# Designing a minibinder for an ArsR family regulator

The target is an ArsR family transcriptional regulator from Methanocalculus.

Target sequence: MESGVFGTLTPLQDEMVNLLVGVGMKRNVAKVLVFLSELSEASSREIERGTDLRQPEVSIAMRELKEQEWVTFRESKTENKGRPVKIYSIALGLAEITNILEQKKRQEAESQISMINRMRKCIES

Starting binder sequence: SIIVDILEEQIKQTKDEIFPANVKLNYSQKQLRIAIANLAAGRGDPDRLREKIAELRARIARTKAKIRRLKRILADLQRQLRANQ

Folding the sequences together gives this model.
Amino acid sequence: MESGVFGTLTPLQDEMVNLLVGVGMKRNVAKVLVFLSELSEASSREIERGTDLRQPEVSIAMRELKEQEWVTFRESKTENKGRPVKIYSIALGLAEITNILEQKKRQEAESQISMINRMRKCIES
Amino acid sequence: SIIVDILEEQIKQTKDEIFPANVKLNYSQKQLRIAIANLAAGRGDPDRLREKIAELRARIARTKAKIRRLKRILADLQRQLRANQ
Repeated sequence: MESGVFGTLTPLQDEMVNLLVGVGMKRNVAKVLVFLSELSEASSREIERGTDLRQPEVSIAMRELKEQEWVTFRESKTENKGRPVKIYSIALGLAEITNILEQKKRQEAESQISMINRMRKCIES
Repeated sequence: SIIVDILEEQIKQTKDEIFPANVKLNYSQKQLRIAIANLAAGRGDPDRLREKIAELRARIARTKAKIRRLKRILADLQRQLRANQ
């Protein structure tokens, strides 16, 4: 039974989080990203509850995701004197983010292989 | 030479920026088509959909401008590299 409703990521979400961490993403960032990727929109409070993260942890993770332009937000209009609430959504899907991560890893590997080849040239000198 | 090494690194960095920008552009264009289709079919909240469409169009325009700028930078770097080889 899948449930992403409150305080518990599903087993599939947990697996995706672990894989993202395995390729270098911070765990809290991965949790927020995976949780949000399965929703059309979510408030900060919904994200906190869904990921079981505290407000400062969500705030830090969201800043990183916004810097990458992988998430966006809008401010909801409250009808009373209350403050506007930020409503977050993905700006880039998990499949697209995976493509970006793969390209980045391929480029890093190419760079490392290139450095090894340059080492061989130094030795042959 | 140091100049060739610098140019090659700048070319790599510029290419590294173009790839994710294209990925984002393609995704945003797909989301725009979906939002327009939903609005036309009467699916969802029309006011929210119009707001999303405007946001996506702005994002697409900015991303296209970024890609054009990066491609001009890349072309110039490639010319400089050839001139130094």

Every structure here is a computed model of the two proteins together, and every outcome is predicted from those models rather than measured.

## The middle of the binder's first helix

What does the binder edit F19N do?

Result: Computed binding goes down sharply. F19 rests against target Q103, which the smaller, polar asparagine hardly reaches. The ring's broad surface probably matters here, and the starting binder remains the parent sequence.

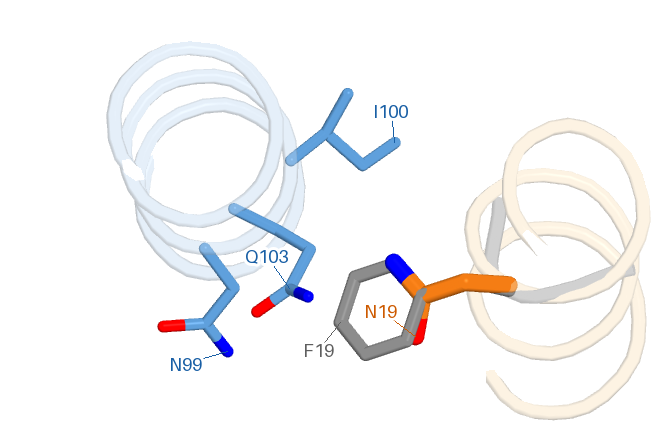
F19N beside target N99, I100 and Q103, with the old side chain gray, the new one orange and target residues blue. The close-ups each come from a single predicted structure, whose polar contacts are dashed; the text follows the consensus of the predictions, so the two can differ.

How do P20Y, K24Y and Y27D fare together?

Result: They are predicted to be strongly deleterious and are dropped. Y20 reaches beyond target I100 to Q103 and K104, but position 24 loses its salt bridge to target E69. D27 gives up the tyrosine's contacts with target A91 and G93 and puts a negative charge near E96. Repulsion may contribute, though no edit is isolated.

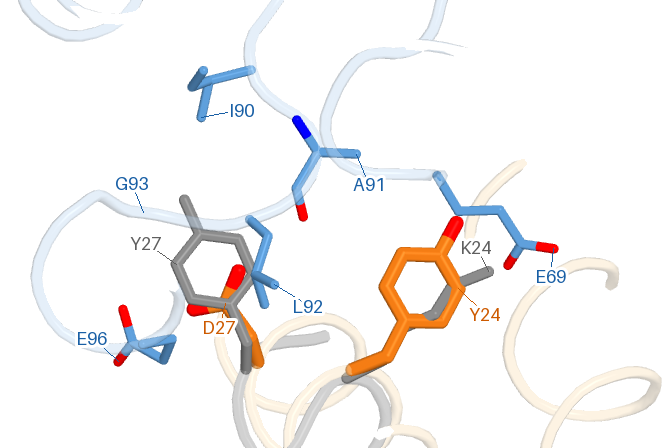
Y27D and K24Y with target E69, I90 to G93, and E96.

What follows from P20A with K24L?

Result: This variant is expected to be a stronger binder and becomes the parent sequence. A20 still touches target I100, while L24 trades the salt bridge for packing against target E69 and stays against L92. Elsewhere, binder K66 pairs with target E69, and binder K12 reaches target Q107 and S111. Removing proline may steady the helix, but either edit could be responsible.

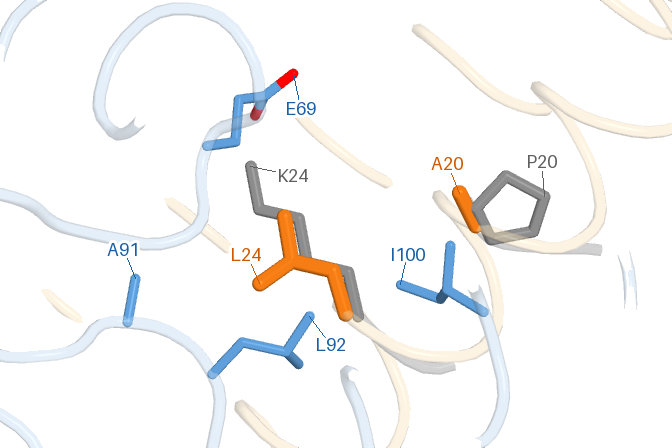
K24L and P20A with target E69, A91, L92 and I100.

What happens with K15R and F19L?

Result: Binding is much less likely, by the model, so the parent sequence stands. Neither residue at 15 has a lasting target contact. L19 keeps target Q103 but loses I100, and hydrogen bonds to target S111 and T72 disappear elsewhere. Leucine's hydrophobicity may not make up for the missing ring.

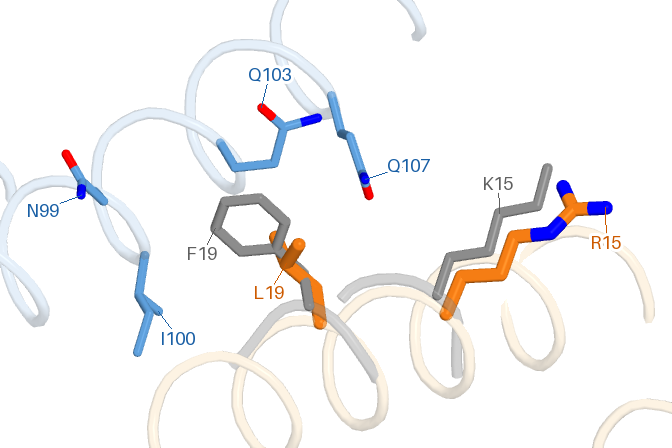
F19L and K15R with target N99, I100, Q103 and Q107.

## The binder's second helix and the target's E69 loop

What is the effect of K66E?

Result: The edit is predicted to be deleterious and is not kept. K66 forms a salt bridge with target E69, whereas glutamate finds no stable partner. Losing the attraction between opposite charges is the likely cost.

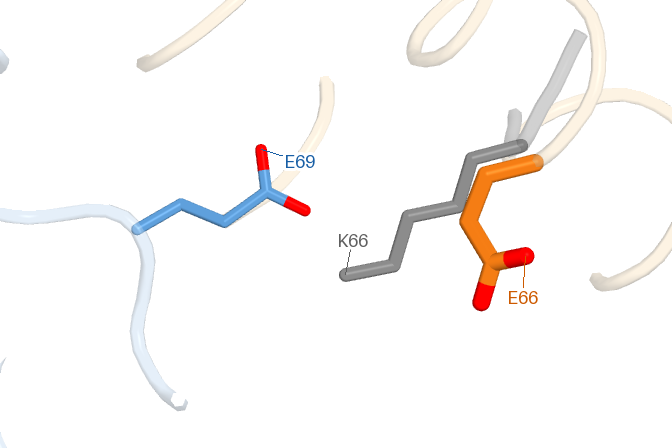
K66E with target E69.

## Along the target helix around I100

How does D16F, in the binder's first helix, fare?

Result: Computed binding goes up, and F16 joins the parent sequence. D16 hydrogen-bonds to target Q103 and touches Q107; phenylalanine instead lies across target I100, Q103 and K104. Glutamine and lysine have nonpolar stems beneath their polar tips, which plausibly combine with isoleucine to seat the ring.

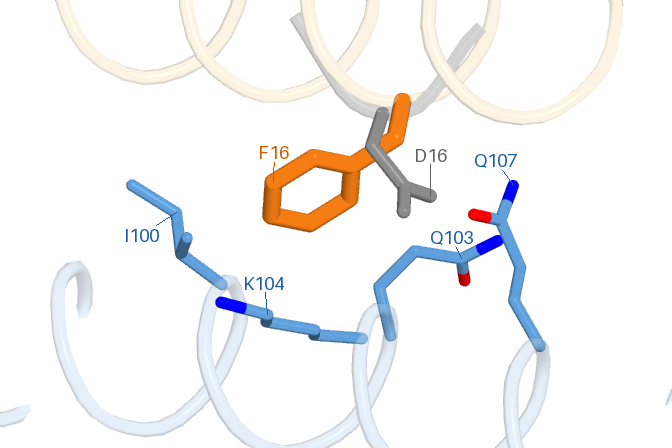
D16F with target I100, Q103, K104 and Q107.

What comes of F16Y and A20P?

Result: A weaker binder is expected, and both edits are discarded. Y16 touches target Q103 and Q107 but leaves I100 and K104, while P20 keeps alanine's contact with target I100. The added hydroxyl may displace the ring, or proline, lacking a backbone NH, may disturb the helix.

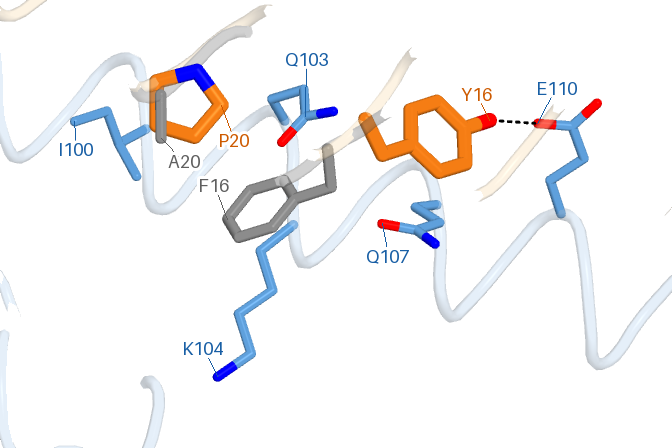
F16Y and A20P with target I100, Q103, K104 and Q107.

What about A20K with N26E?

Result: The pair is predicted to be about neutral and is not adopted. K20 meets target I100 as alanine does, and position 26 has no consistent contact either way. Binder K12 loses its hydrogen bond to target S111, apparently at little cost.

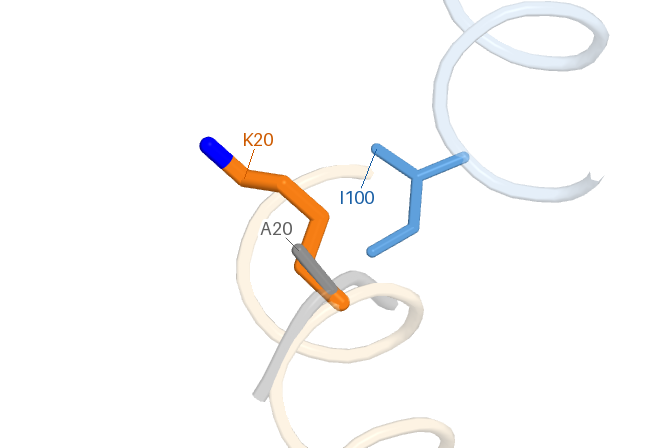
A20K with target I100.

How does the model respond to A20S and L24K?

Result: Computed binding is essentially unchanged, and the parent sequence stays. S20 maintains contact with target I100. K24 remains against target L92 and swaps packing on E69 for a hydrogen bond to the Q68 backbone. Both positions seem to accept some polarity.

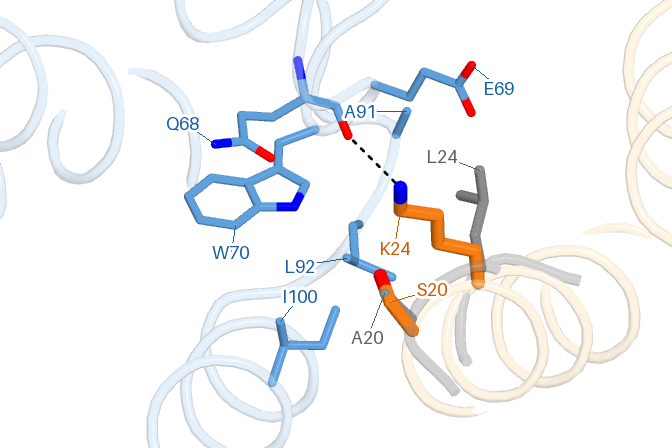
L24K and A20S with target Q68, E69, L92 and I100.

## The target helix and its neighboring loops

What do K12N, V23Q and L24M, all in the first helix, do together?

Result: They are predicted to be beneficial, and all three enter the parent sequence. Position 12 exchanges its hydrogen bond to target S111 for one from its backbone to target Q107. Q23 keeps valine's contacts with target E96 and I100 and adds a hydrogen bond to N99. M24 adds target A91 to leucine's E69 and L92. Binder F19 and Y27 also gain target N99 and I90, respectively. Longer side chains at 23 and 24 may fill the interface better, but no single edit can be credited.

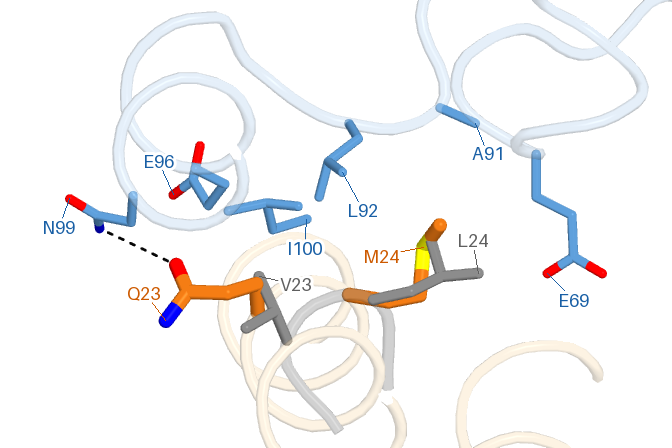
V23Q and L24M with target E69, A91, L92, E96, N99 and I100.

Where do F16S, F19M and Q23M lead?

Result: This variant is far less likely to bind, by the model, and is set aside. S16 abandons the ring's patch and only grazes target Q107. M19 loses target N99, and M23 keeps glutamine's packing without its hydrogen bond. Losing both rings is a plausible part of the cost.

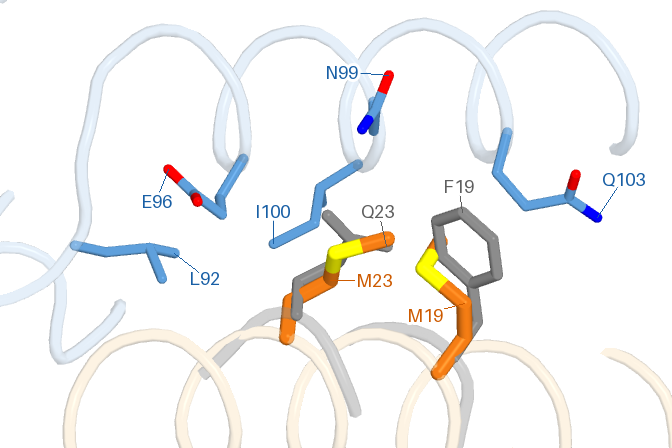
Q23M and F19M with target E96, N99, I100 and Q103.

What is the outcome of F16V with F19G?

Result: Computed binding falls, so both phenylalanines stay. V16 touches target K104 and Q107 but misses I100 and Q103. G19, with no side chain, scarcely meets target Q103. Neither position now covers target I100, and glycine may also loosen the helix.

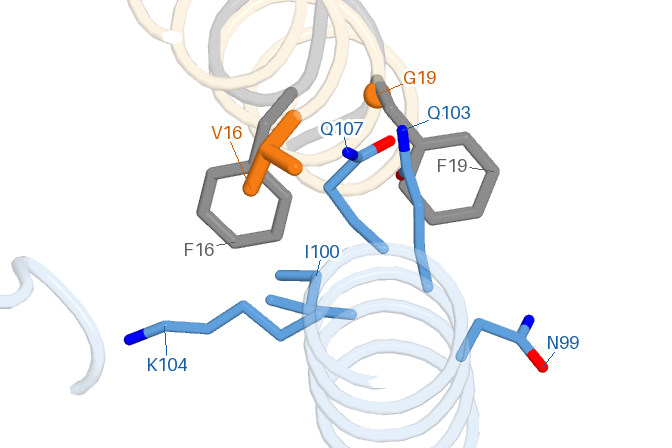
F16V and F19G with target N99, I100, Q103, K104 and Q107.

How do Q13L, F19W and A20K compare with the parent sequence?

Result: A much weaker binder is expected, and none is kept. L13 loses a faint contact with target K104, while W19 and K20 retain their predecessors' partners. Elsewhere, binder F16 leaves target I100, binder N12 loses its bond to target Q107, and binder D5 loses a salt bridge to target R118. Since K20 is tolerated in an earlier variant, the bulky tryptophan may be shifting the helix.

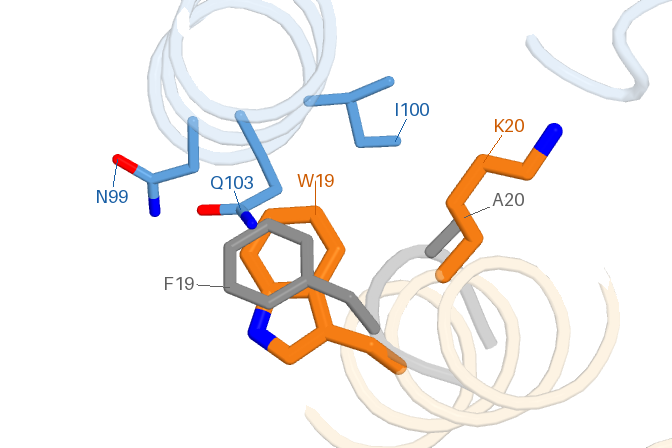
F19W and A20K with target N99, I100 and Q103.

What do K15F and A20L bring?

Result: The pair is predicted to be highly deleterious and is rejected. F15 loses lysine's glancing contact with target Q107, and L20 still meets target I100. These local changes do not explain the drop, although links to target R118, Q107 and A91 vanish elsewhere.

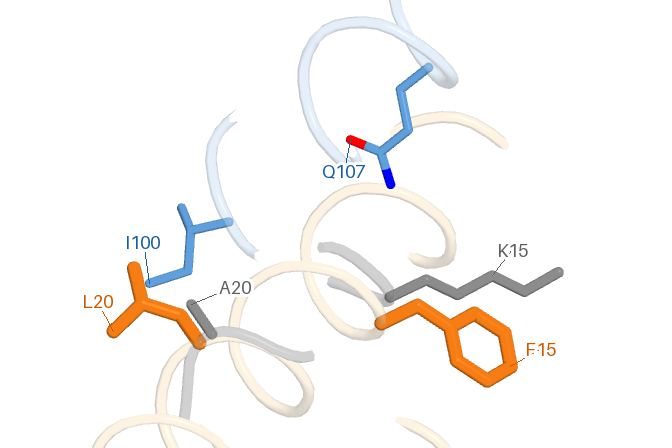
A20L and K15F with target I100 and Q107.

What happens when A20V, Q23Y and M24N are combined?

Result: Computed binding drops steeply, leaving the parent sequence in place. Beforehand, these positions span the target's I100 helix and its E69 and L92 loops. The model cannot place the edited binder reliably, so no new contacts can explain the outcome.

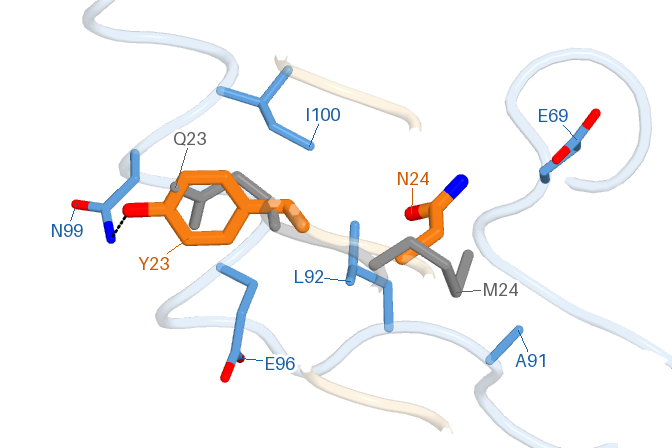
Q23Y and M24N with target E69, A91, L92, E96, N99 and I100.

How does a variant with Q13F, K15N and Q23K fare?

Result: It is less likely to bind, by the model, and is not carried forward. Positions 13 and 15 lose their marginal contacts. K23 still lies against target E96, N99 and I100 but lacks the hydrogen bond to N99, and binder Y27 loses target I90. The missing bond may contribute.

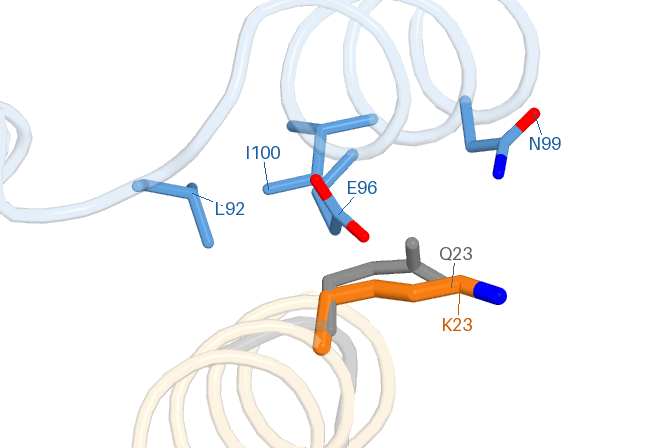
Q23K with target L92, E96, N99 and I100.

## The whole interface

The best design carries K12N, D16F, P20A, V23Q and K24M, and is expected to be a far stronger binder than the start. Its interface is modelled with confidence.

Final binder sequence: SIIVDILEEQINQTKFEIFAANQMLNYSQKQLRIAIANLAAGRGDPDRLREKIAELRARIARTKAKIRRLKRILADLQRQLRANQ

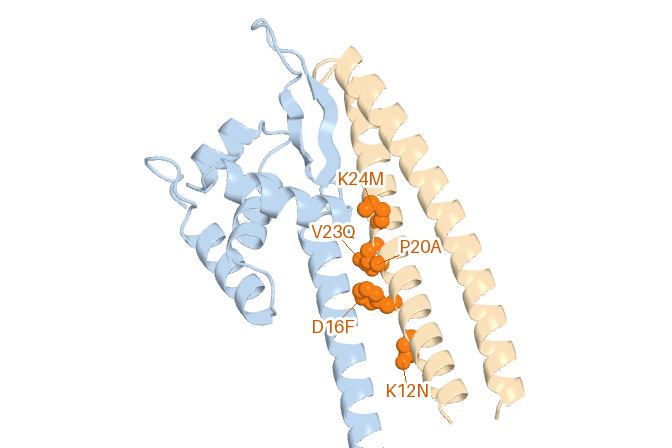
The final complex, with the target pale blue, the binder pale orange and side chains that differ from the start as orange spheres.

The predictions favor a binder helix with phenylalanines at 16 and 19 covering target I100 and Q103; single edits support both. With less certainty, they favor glutamine at 23 to hydrogen-bond with target N99, methionine at 24 against target E69, A91 and L92, and tyrosine at 27 along target I90 to G93. Alanine suits position 20, where serine and lysine also appear tolerable. Around this core, binder N12 bonds to target Q107, and binder D5 and R48 form salt bridges with target R118 and E41, respectively.

The predictions disfavor replacing either phenylalanine, even with another aromatic residue, and placing proline at 20 or acidic side chains near target E69 or E96, although most of these warnings rest on combined edits.